# Side-chain replacements in a minibinder against a Bacillota lipoprotein

A helical tyrosine, offering both an aromatic face and a hydrogen-bonding hydroxyl, marks the site considered here on the target, a lipoprotein from Bacillota.

Target sequence: MALVVLVGLYGCAQQQEPGPQKNTGWTEVAIDTGKAKLLQEEVDNGHRPGLLDPHQVIYEFLEGQLKISGSEVQEIKEVDEKVKGLPEGKVIQVTLHDGKVLQLSLVQPVRKGPTGIWQVEGYRFLK

Starting minibinder, 68 residues: GKEEMLEILKEVARIFEVEGDEEKASDLFYQNFLKYSKIKDNFVLYVRGRDEEALEKAFEEVEKEFGN

Backbone model:
Amino acid sequence: MALVVLVGLYGCAQQQEPGPQKNTGWTEVAIDTGKAKLLQEEVDNGHRPGLLDPHQVIYEFLEGQLKISGSEVQEIKEVDEKVKGLPEGKVIQVTLHDGKVLQLSLVQPVRKGPTGIWQVEGYRFLK
Amino acid sequence: GKEEMLEILKEVARIFEVEGDEEKASDLFYQNFLKYSKIKDNFVLYVRGRDEEALEKAFEEVEKEFGN
Repeated sequence: MALVVLVGLYGCAQQQEPGPQKNTGWTEVAIDTGKAKLLQEEVDNGHRPGLLDPHQVIYEFLEGQLKISGSEVQEIKEVDEKVKGLPEGKVIQVTLHDGKVLQLSLVQPVRKGPTGIWQVEGYRFLK
Repeated sequence: GKEEMLEILKEVARIFEVEGDEEKASDLFYQNFLKYSKIKDNFVLYVRGRDEEALEKAFEEVEKEFGN
């Protein structure tokens, strides 16, 4: 069997491993720790203060990632819900005027408290 | 228009200062001003830093953005 020679040509080809799929119903949003630290430094230096405000982070995520305009939002509220595997997250429920409901999980990936930036780490649609 | 946006920002400030409901004030604000960076940055400095001058600047930025 002379397969070894051809493997060298295809061994550098793109191979996609199966991505981690959570069985929690949540879609994970990857947090780049290095980028988060750079963003935290920007905020510490007086730039982009909105990253300290979870409400701004929520609305920007809705529009930028989910293409949901703020005008579509009927209500945003924090809910007392535990996210399996995400115990430190703050869970925010978003109700849209068209009846859709989704949840976001927010964390402070660099430091906790009033000076730490917020980021979305996951979301799921309920309806 | 300008008059509507100024009235919205006044209501945002009232909710924040009089009702003491930061979450309600922020939701009303971001539902109307998300795309306006200078207005947003001043609002955040006002509510997070209690910078009263930032509130005045936020009104000025609304005037500039919608005032023609």

All structures and effects on binding are computational judgments drawn from modelled interfaces, and none is measured.

In the starting complex, binder helix 2 and the following loop lie against target Asp53, His55, Gln56, Tyr59 and Glu63. Helix 3 meets target Pro49, Gly50, Gln56 and Glu60. Each design makes replacements in the running best, which is initially the starting binder.

## p.Asp27Asn, p.Tyr30Lys, p.Lys35Tyr and p.Lys40Ala

Binder Tyr30 hydrogen-bonds to target Asp53 and rests against His55, Gln56 and Tyr59, while binder Lys40 touches target Gln56 and pairs with Glu60. Binder Asp27 only grazes the target, and Lys35 has no lasting contact. The design ranks lower and is dropped. It has no reliable placement, plausibly because the ring and the salt bridge disappear together.

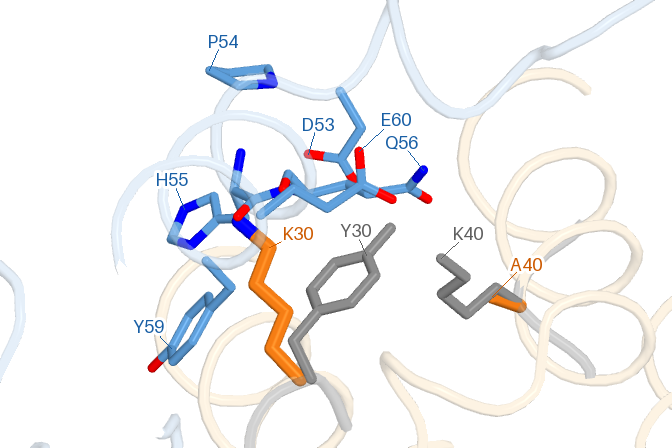
Replacements p.Tyr30Lys and p.Lys40Ala overlaid on the earlier pose, with old side chains gray, new ones orange and target residues, including Asp53, Tyr59 and Glu60, blue. In every panel, a dashed line is a polar contact in that particular model; the text counts only contacts that most of the models share.

## p.Arg14Glu, p.Ser26Lys, p.Gln31Lys and p.Leu45Tyr

Binder Ser26 touches target His55, Gln31 hydrogen-bonds to target Tyr59, Leu45 brushes target Pro49, and Arg14 has no steady partner. The result is a better predicted binder and becomes the running best.

In a shifted pose, Lys26 forms a salt bridge with target Asp53, while Lys31 and Tyr45 hydrogen-bond to the target backbone at Val73 and Gly46, respectively. Binder Arg48 now reaches target Leu52 and Pro114, and binder Leu34 reaches target Glu60. Any of these contacts may contribute.

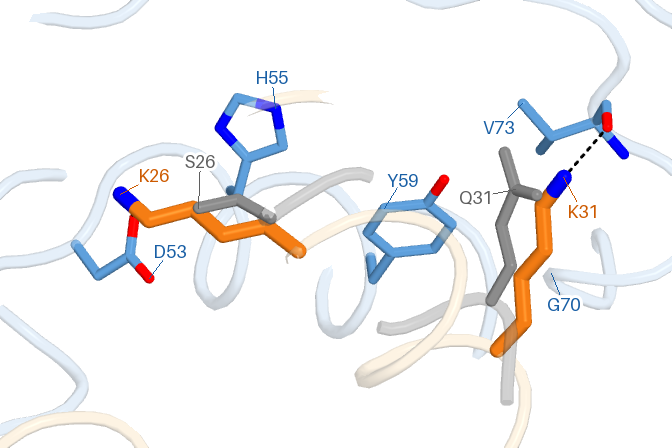
Replacements p.Gln31Lys and p.Ser26Lys with target Asp53, His55, Tyr59 and Val73.

## p.Asp27Pro

Asp27, in binder helix 2, now hydrogen-bonds to target Tyr59. Proline is computed to be strongly unfavorable and is not kept. No dependable pose emerges; lacking an amide hydrogen, proline probably disturbs the helix as well as removing the side-chain bond.

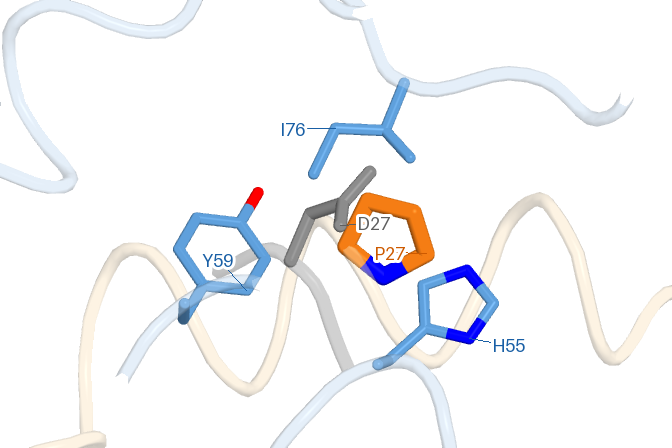
Replacement p.Asp27Pro with target His55, Tyr59 and Ile76.

## p.Glu23Ser and p.Gly49Asn

Binder Glu23, in helix 2, leans on target His55, whereas binder Gly49, in helix 3, makes no regular contact. This design ranks far higher, and both replacements are carried forward.

Ser23 merely skims target His55 and Ile76, and Asn49 finds no partner, so new contacts do not explain the gain. Relief of repulsion is possible, since Glu23 lies near target Glu78 in the starting complex, as is a steadier helix without glycine.

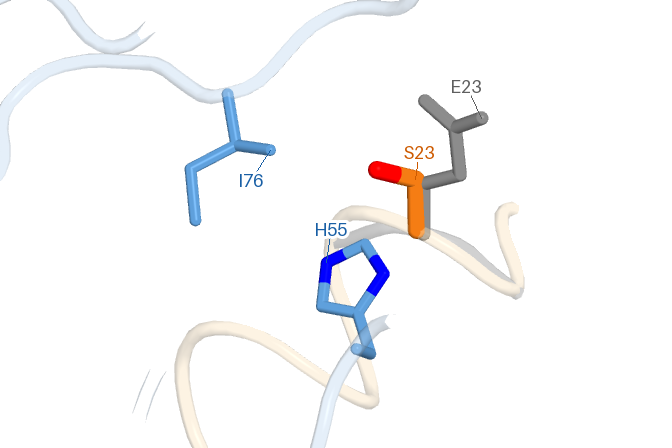
Replacement p.Glu23Ser with target His55 and Ile76.

## p.Leu34Met and p.Arg48Ile

Binder Leu34 sits in a loop against target Tyr59, Glu60 and Glu63, and binder Arg48 hydrogen-bonds to the target backbone at Leu52 and Pro114. Replacing both gives a much poorer predicted binder, which is discarded. Met34 misses Glu63, Ile48 touches Leu52 without hydrogen bonding, and binder Lys40 leaves target Gln56. The lost backbone bonds are a plausible cause, though methionine may share responsibility.

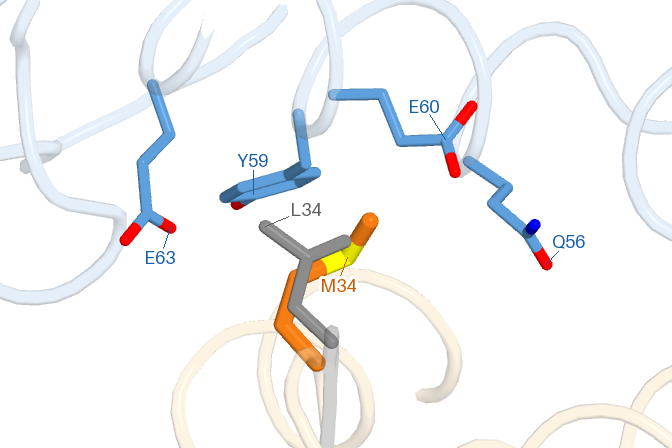
Replacement p.Leu34Met with target Gln56, Tyr59, Glu60 and Glu63.

## p.Lys31Gln

Binder Lys31 lies along target Tyr59, Gly70 and Val73, bonding to the Val73 backbone. Restoring the original glutamine is computed to be favorable and gives the new running best. Gln31 regains its hydrogen bond to Tyr59 and still touches Gly70, suggesting that a neutral amide beside the tyrosine is worth more than lysine's reach to the backbone.

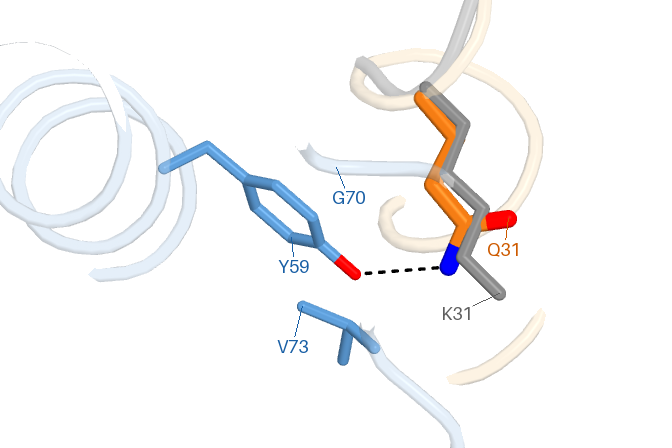
Replacement p.Lys31Gln with target Tyr59, Gly70 and Val73.

## p.Asp27Asn

In the running best, Asp27 hydrogen-bonds to target His55 and Tyr59. With asparagine the design ranks about the same, so aspartate stays. Asn27 keeps the Tyr59 bond while binder Ser23 takes up one to His55, which implies that the negative charge is dispensable here.

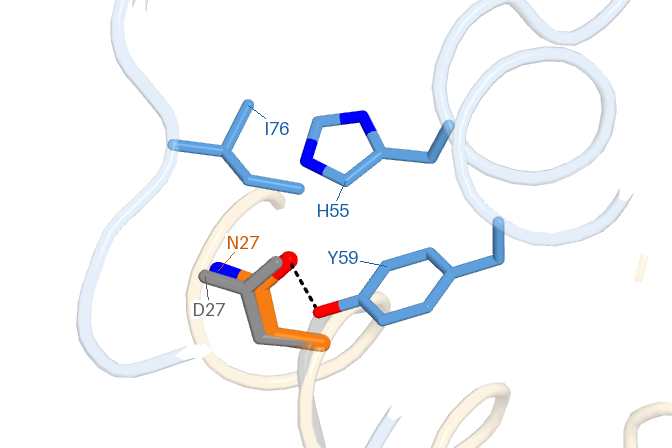
Replacement p.Asp27Asn with target His55, Tyr59 and Ile76.

## p.Arg48Pro

From helix 3, binder Arg48 rests on target Leu52 and bonds to the backbone of target Pro114. The proline design ranks far lower and is set aside. Pro48 holds no steady contact, although binder Ser23 gains a bond to target His55. Helix strain probably compounds the loss of arginine's contacts.

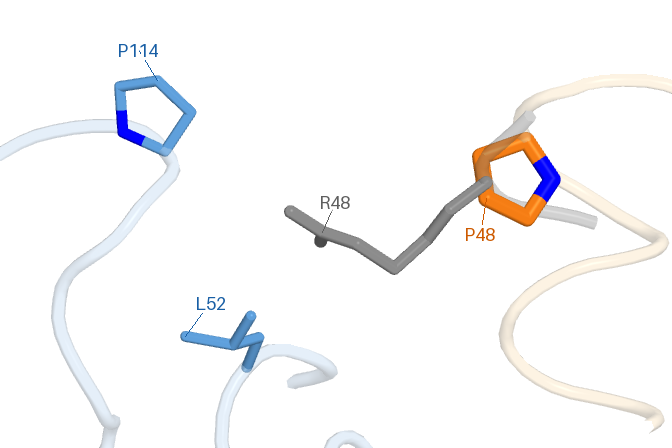
Replacement p.Arg48Pro with target Leu52 and Pro114.

## p.Lys40Arg and p.Tyr45Lys

Binder Lys40 meets target Gln56 and Glu60, while binder Tyr45 covers target Pro49 and bonds to the Gly46 backbone. The pair yields a poorer predicted binder and is not adopted. Arg40 preserves the Glu60 salt bridge and adds a hydrogen bond to Gln56; Lys45 still touches Pro49 but loses Gly46. Removal of the tyrosine seems the likelier cost, though neither replacement is tested alone.

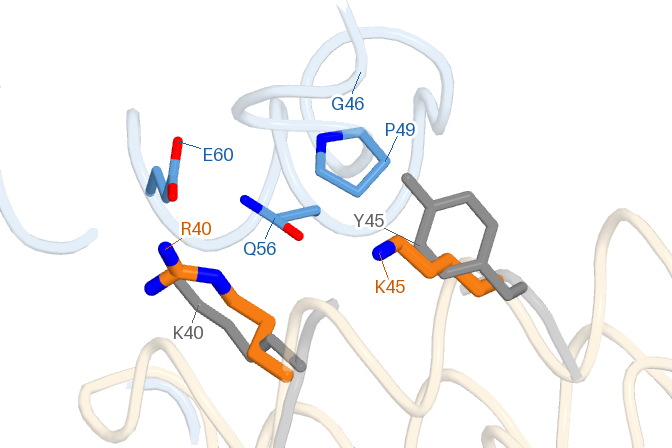
Replacements p.Lys40Arg and p.Tyr45Lys with target Gly46, Pro49, Gln56 and Glu60.

## p.Lys26Tyr, p.Asp27Glu, p.Tyr30Glu and p.Tyr45Phe

Binder Lys26, Asp27 and Tyr30 together engage target Asp53, His55, Gln56 and Tyr59, and binder Tyr45 bonds to target Gly46. The combination is computed to be highly unfavorable, leaving the running best unchanged. The binder cannot be placed with confidence. One likely factor is that Asp53 loses its partners and would face another carboxylate at binder position 30.

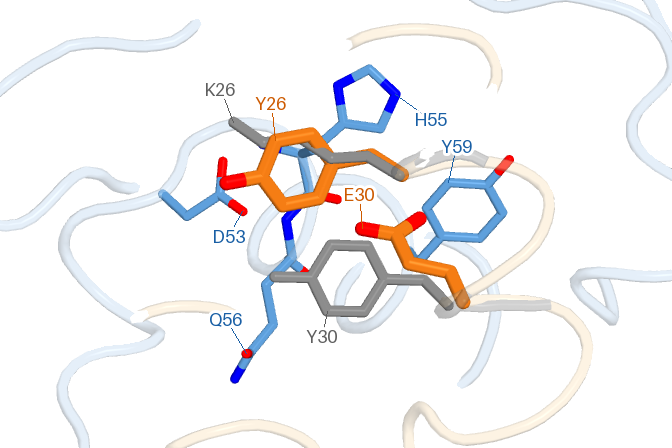
Replacements p.Tyr30Glu and p.Lys26Tyr overlaid on the earlier pose, with target Asp53, His55, Gln56 and Tyr59.

## p.Asp27Leu and p.Tyr30Leu

Binder Asp27 bonds to target His55 and Tyr59, and binder Tyr30 lies across the same patch while bonding to target Asp53. With leucine at both positions, the design ranks much lower and is rejected. Its pose is uncertain. Leucine side chains cannot hydrogen-bond, so hydrophobic bulk alone appears inadequate on this polar surface.

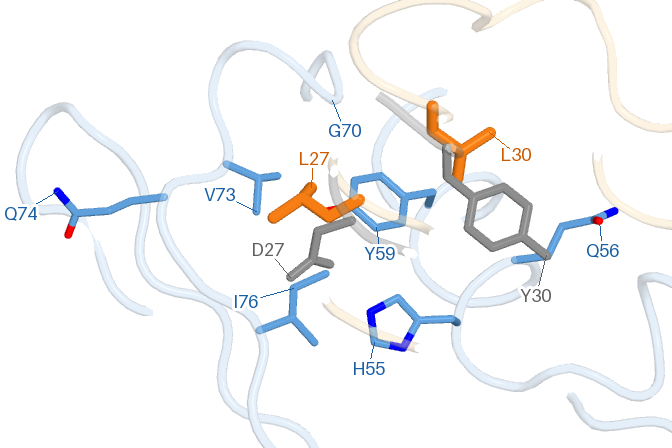
Replacements p.Tyr30Leu and p.Asp27Leu overlaid on the earlier pose, with target His55, Gln56, Tyr59 and Ile76.

## p.Asp27Lys and p.Asp41Arg

These replacements reverse the charges of binder Asp27, the partner of target His55 and Tyr59, and binder Asp41, which lies against target Pro49. A far poorer predicted binder results, and both aspartates are retained.

Lys27 touches target Gln74 instead, and binder Gln31 loses Tyr59. Arg41 stays on Pro49, and binder Lys35 gains a salt bridge to target Glu63. The disruption around Tyr59 probably outweighs that addition.

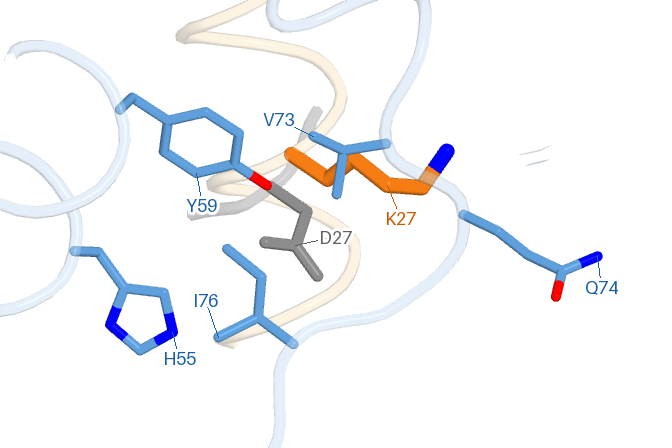
Replacement p.Asp27Lys with target His55, Tyr59 and Gln74.

## p.Ser23Gly

Binder Ser23 has only glancing contact with target His55 and Ile76. Glycine is computed to be roughly neutral, and serine remains. Gly23 still brushes His55, suggesting that the serine side chain itself contributes little.

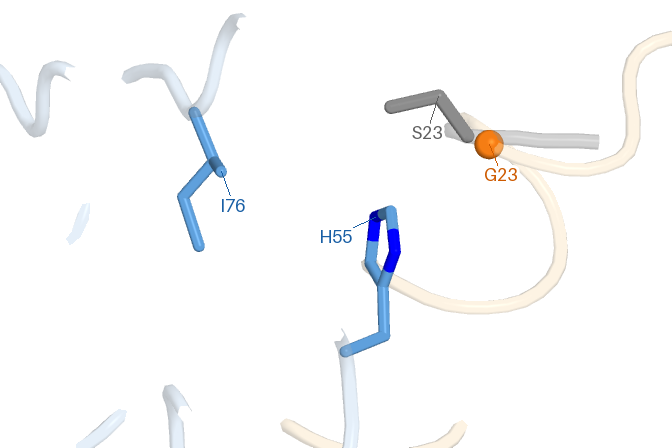
Replacement p.Ser23Gly with target His55 and Ile76.

## p.Ser23Arg and p.Asp41Asn

Binder Ser23 skirts target His55 and Ile76, while binder Asp41 contacts target Pro49. The design ranks far below the running best and is dropped. Arg23 settles against His55, Asn41 keeps Pro49, and binder Lys40 loses target Gln56. Bulk at position 23 or loss of charge at 41 could be responsible; the contacts do not settle which.

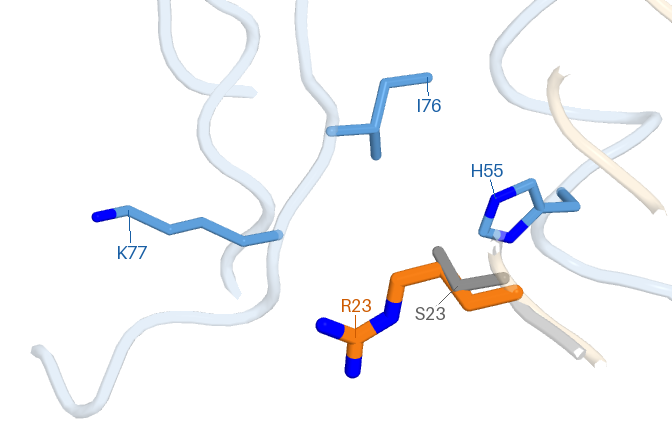
Replacement p.Ser23Arg with target His55, Ile76 and Lys77.

## p.Lys26Thr

Binder Lys26 runs alongside target His55 and forms a salt bridge with target Asp53. Threonine alone makes a much poorer predicted binder, so lysine is kept. No convincing pose is found, probably because threonine is short and uncharged, and its branched side chain is also less suited to a helix.

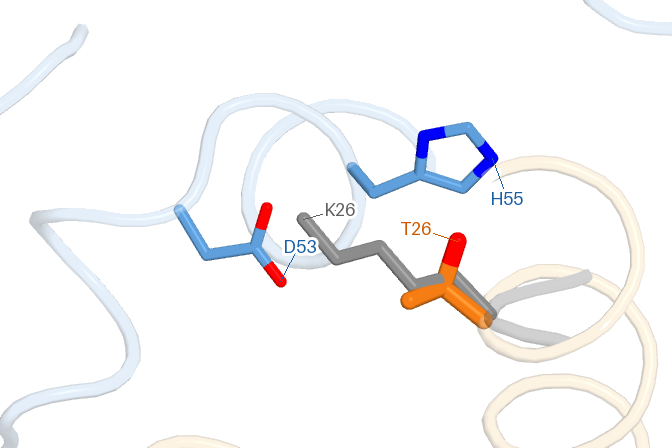
Replacement p.Lys26Thr overlaid on the earlier pose, with target Asp53 and His55.

## p.Arg48Ala

This replacement truncates binder Arg48, which spans target Leu52 and the Pro114 backbone. It is computed to be unfavorable and is not carried forward. Ala48 has no persistent contact. Because alanine suits helices, the loss points to a contribution from the arginine side chain itself.

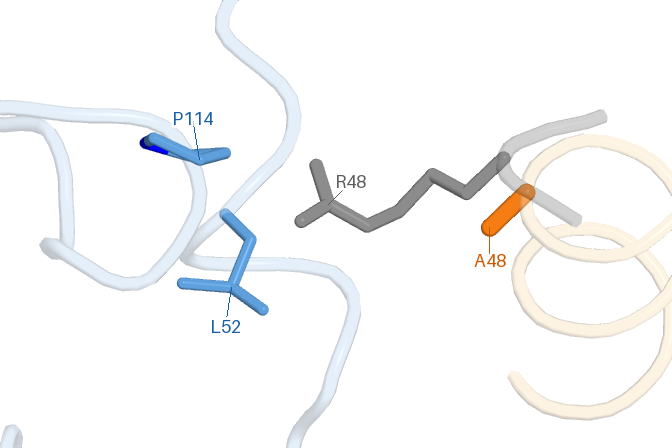
Replacement p.Arg48Ala with target Leu52 and Pro114.

## p.Lys26Glu, p.Lys40Arg, p.Asp41Glu and p.Arg48Ile

Binder Lys26 and Lys40 pair with target Asp53 and Glu60, respectively; binder Asp41 touches target Pro49, and binder Arg48 meets target Leu52 and Pro114. The design ranks far lower, and the running best stands. Its placement is unresolved. Repulsion between Glu26 and Asp53, along with loss of the arginine, is a reasonable explanation.

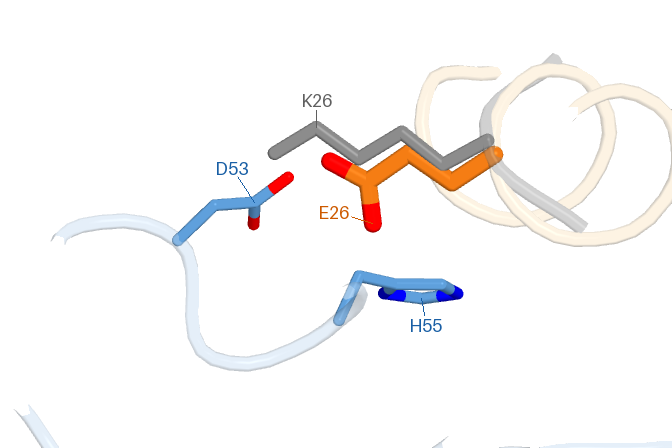
Replacement p.Lys26Glu overlaid on the earlier pose, with target Asp53 and His55.

## The resulting binder and the preferences of the site

The overall best is the design obtained with p.Lys31Gln. It ranks far above the start, has a confidently predicted interface, and carries p.Arg14Glu, p.Glu23Ser, p.Ser26Lys, p.Leu45Tyr and p.Gly49Asn.

Final sequence: GKEEMLEILKEVAEIFEVEGDESKAKDLFYQNFLKYSKIKDNFVYYVRNRDEEALEKAFEEVEKEFGN

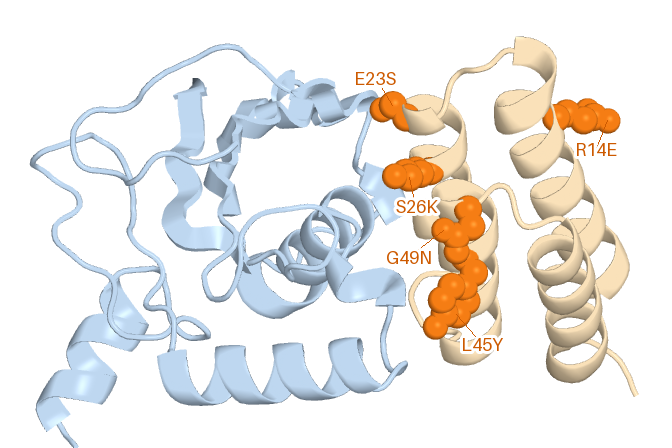
The whole final complex, with the target pale blue, the binder pale orange and side chains that differ from the start as orange spheres.

On binder helix 2, the predictions favor polar side chains matched to target Asp53, His55 and Tyr59. Single replacements support lysine at 26, aspartate or asparagine at 27, and glutamine at 31. Tyrosine at 30 also appears important, although it is only ever replaced alongside other residues. Position 23 does about equally well with serine or glycine.

On helix 3, the predictions favor arginine at 48, reaching target Leu52 and the Pro114 backbone. Combined replacements give less direct support to tyrosine at 45 and aspartate at 41 near target Pro49, a positive charge at 40 facing target Glu60, and leucine at loop position 34. Binder Val44 covers target Pro49 and Gly50 but is untested.

The predictions argue against proline within either contact helix, acidic residues facing target Asp53, and exchanging the hydrogen-bonding side chains at 27 and 30 for purely hydrophobic ones. More tentatively, they also disfavor long, charged side chains at binder position 23.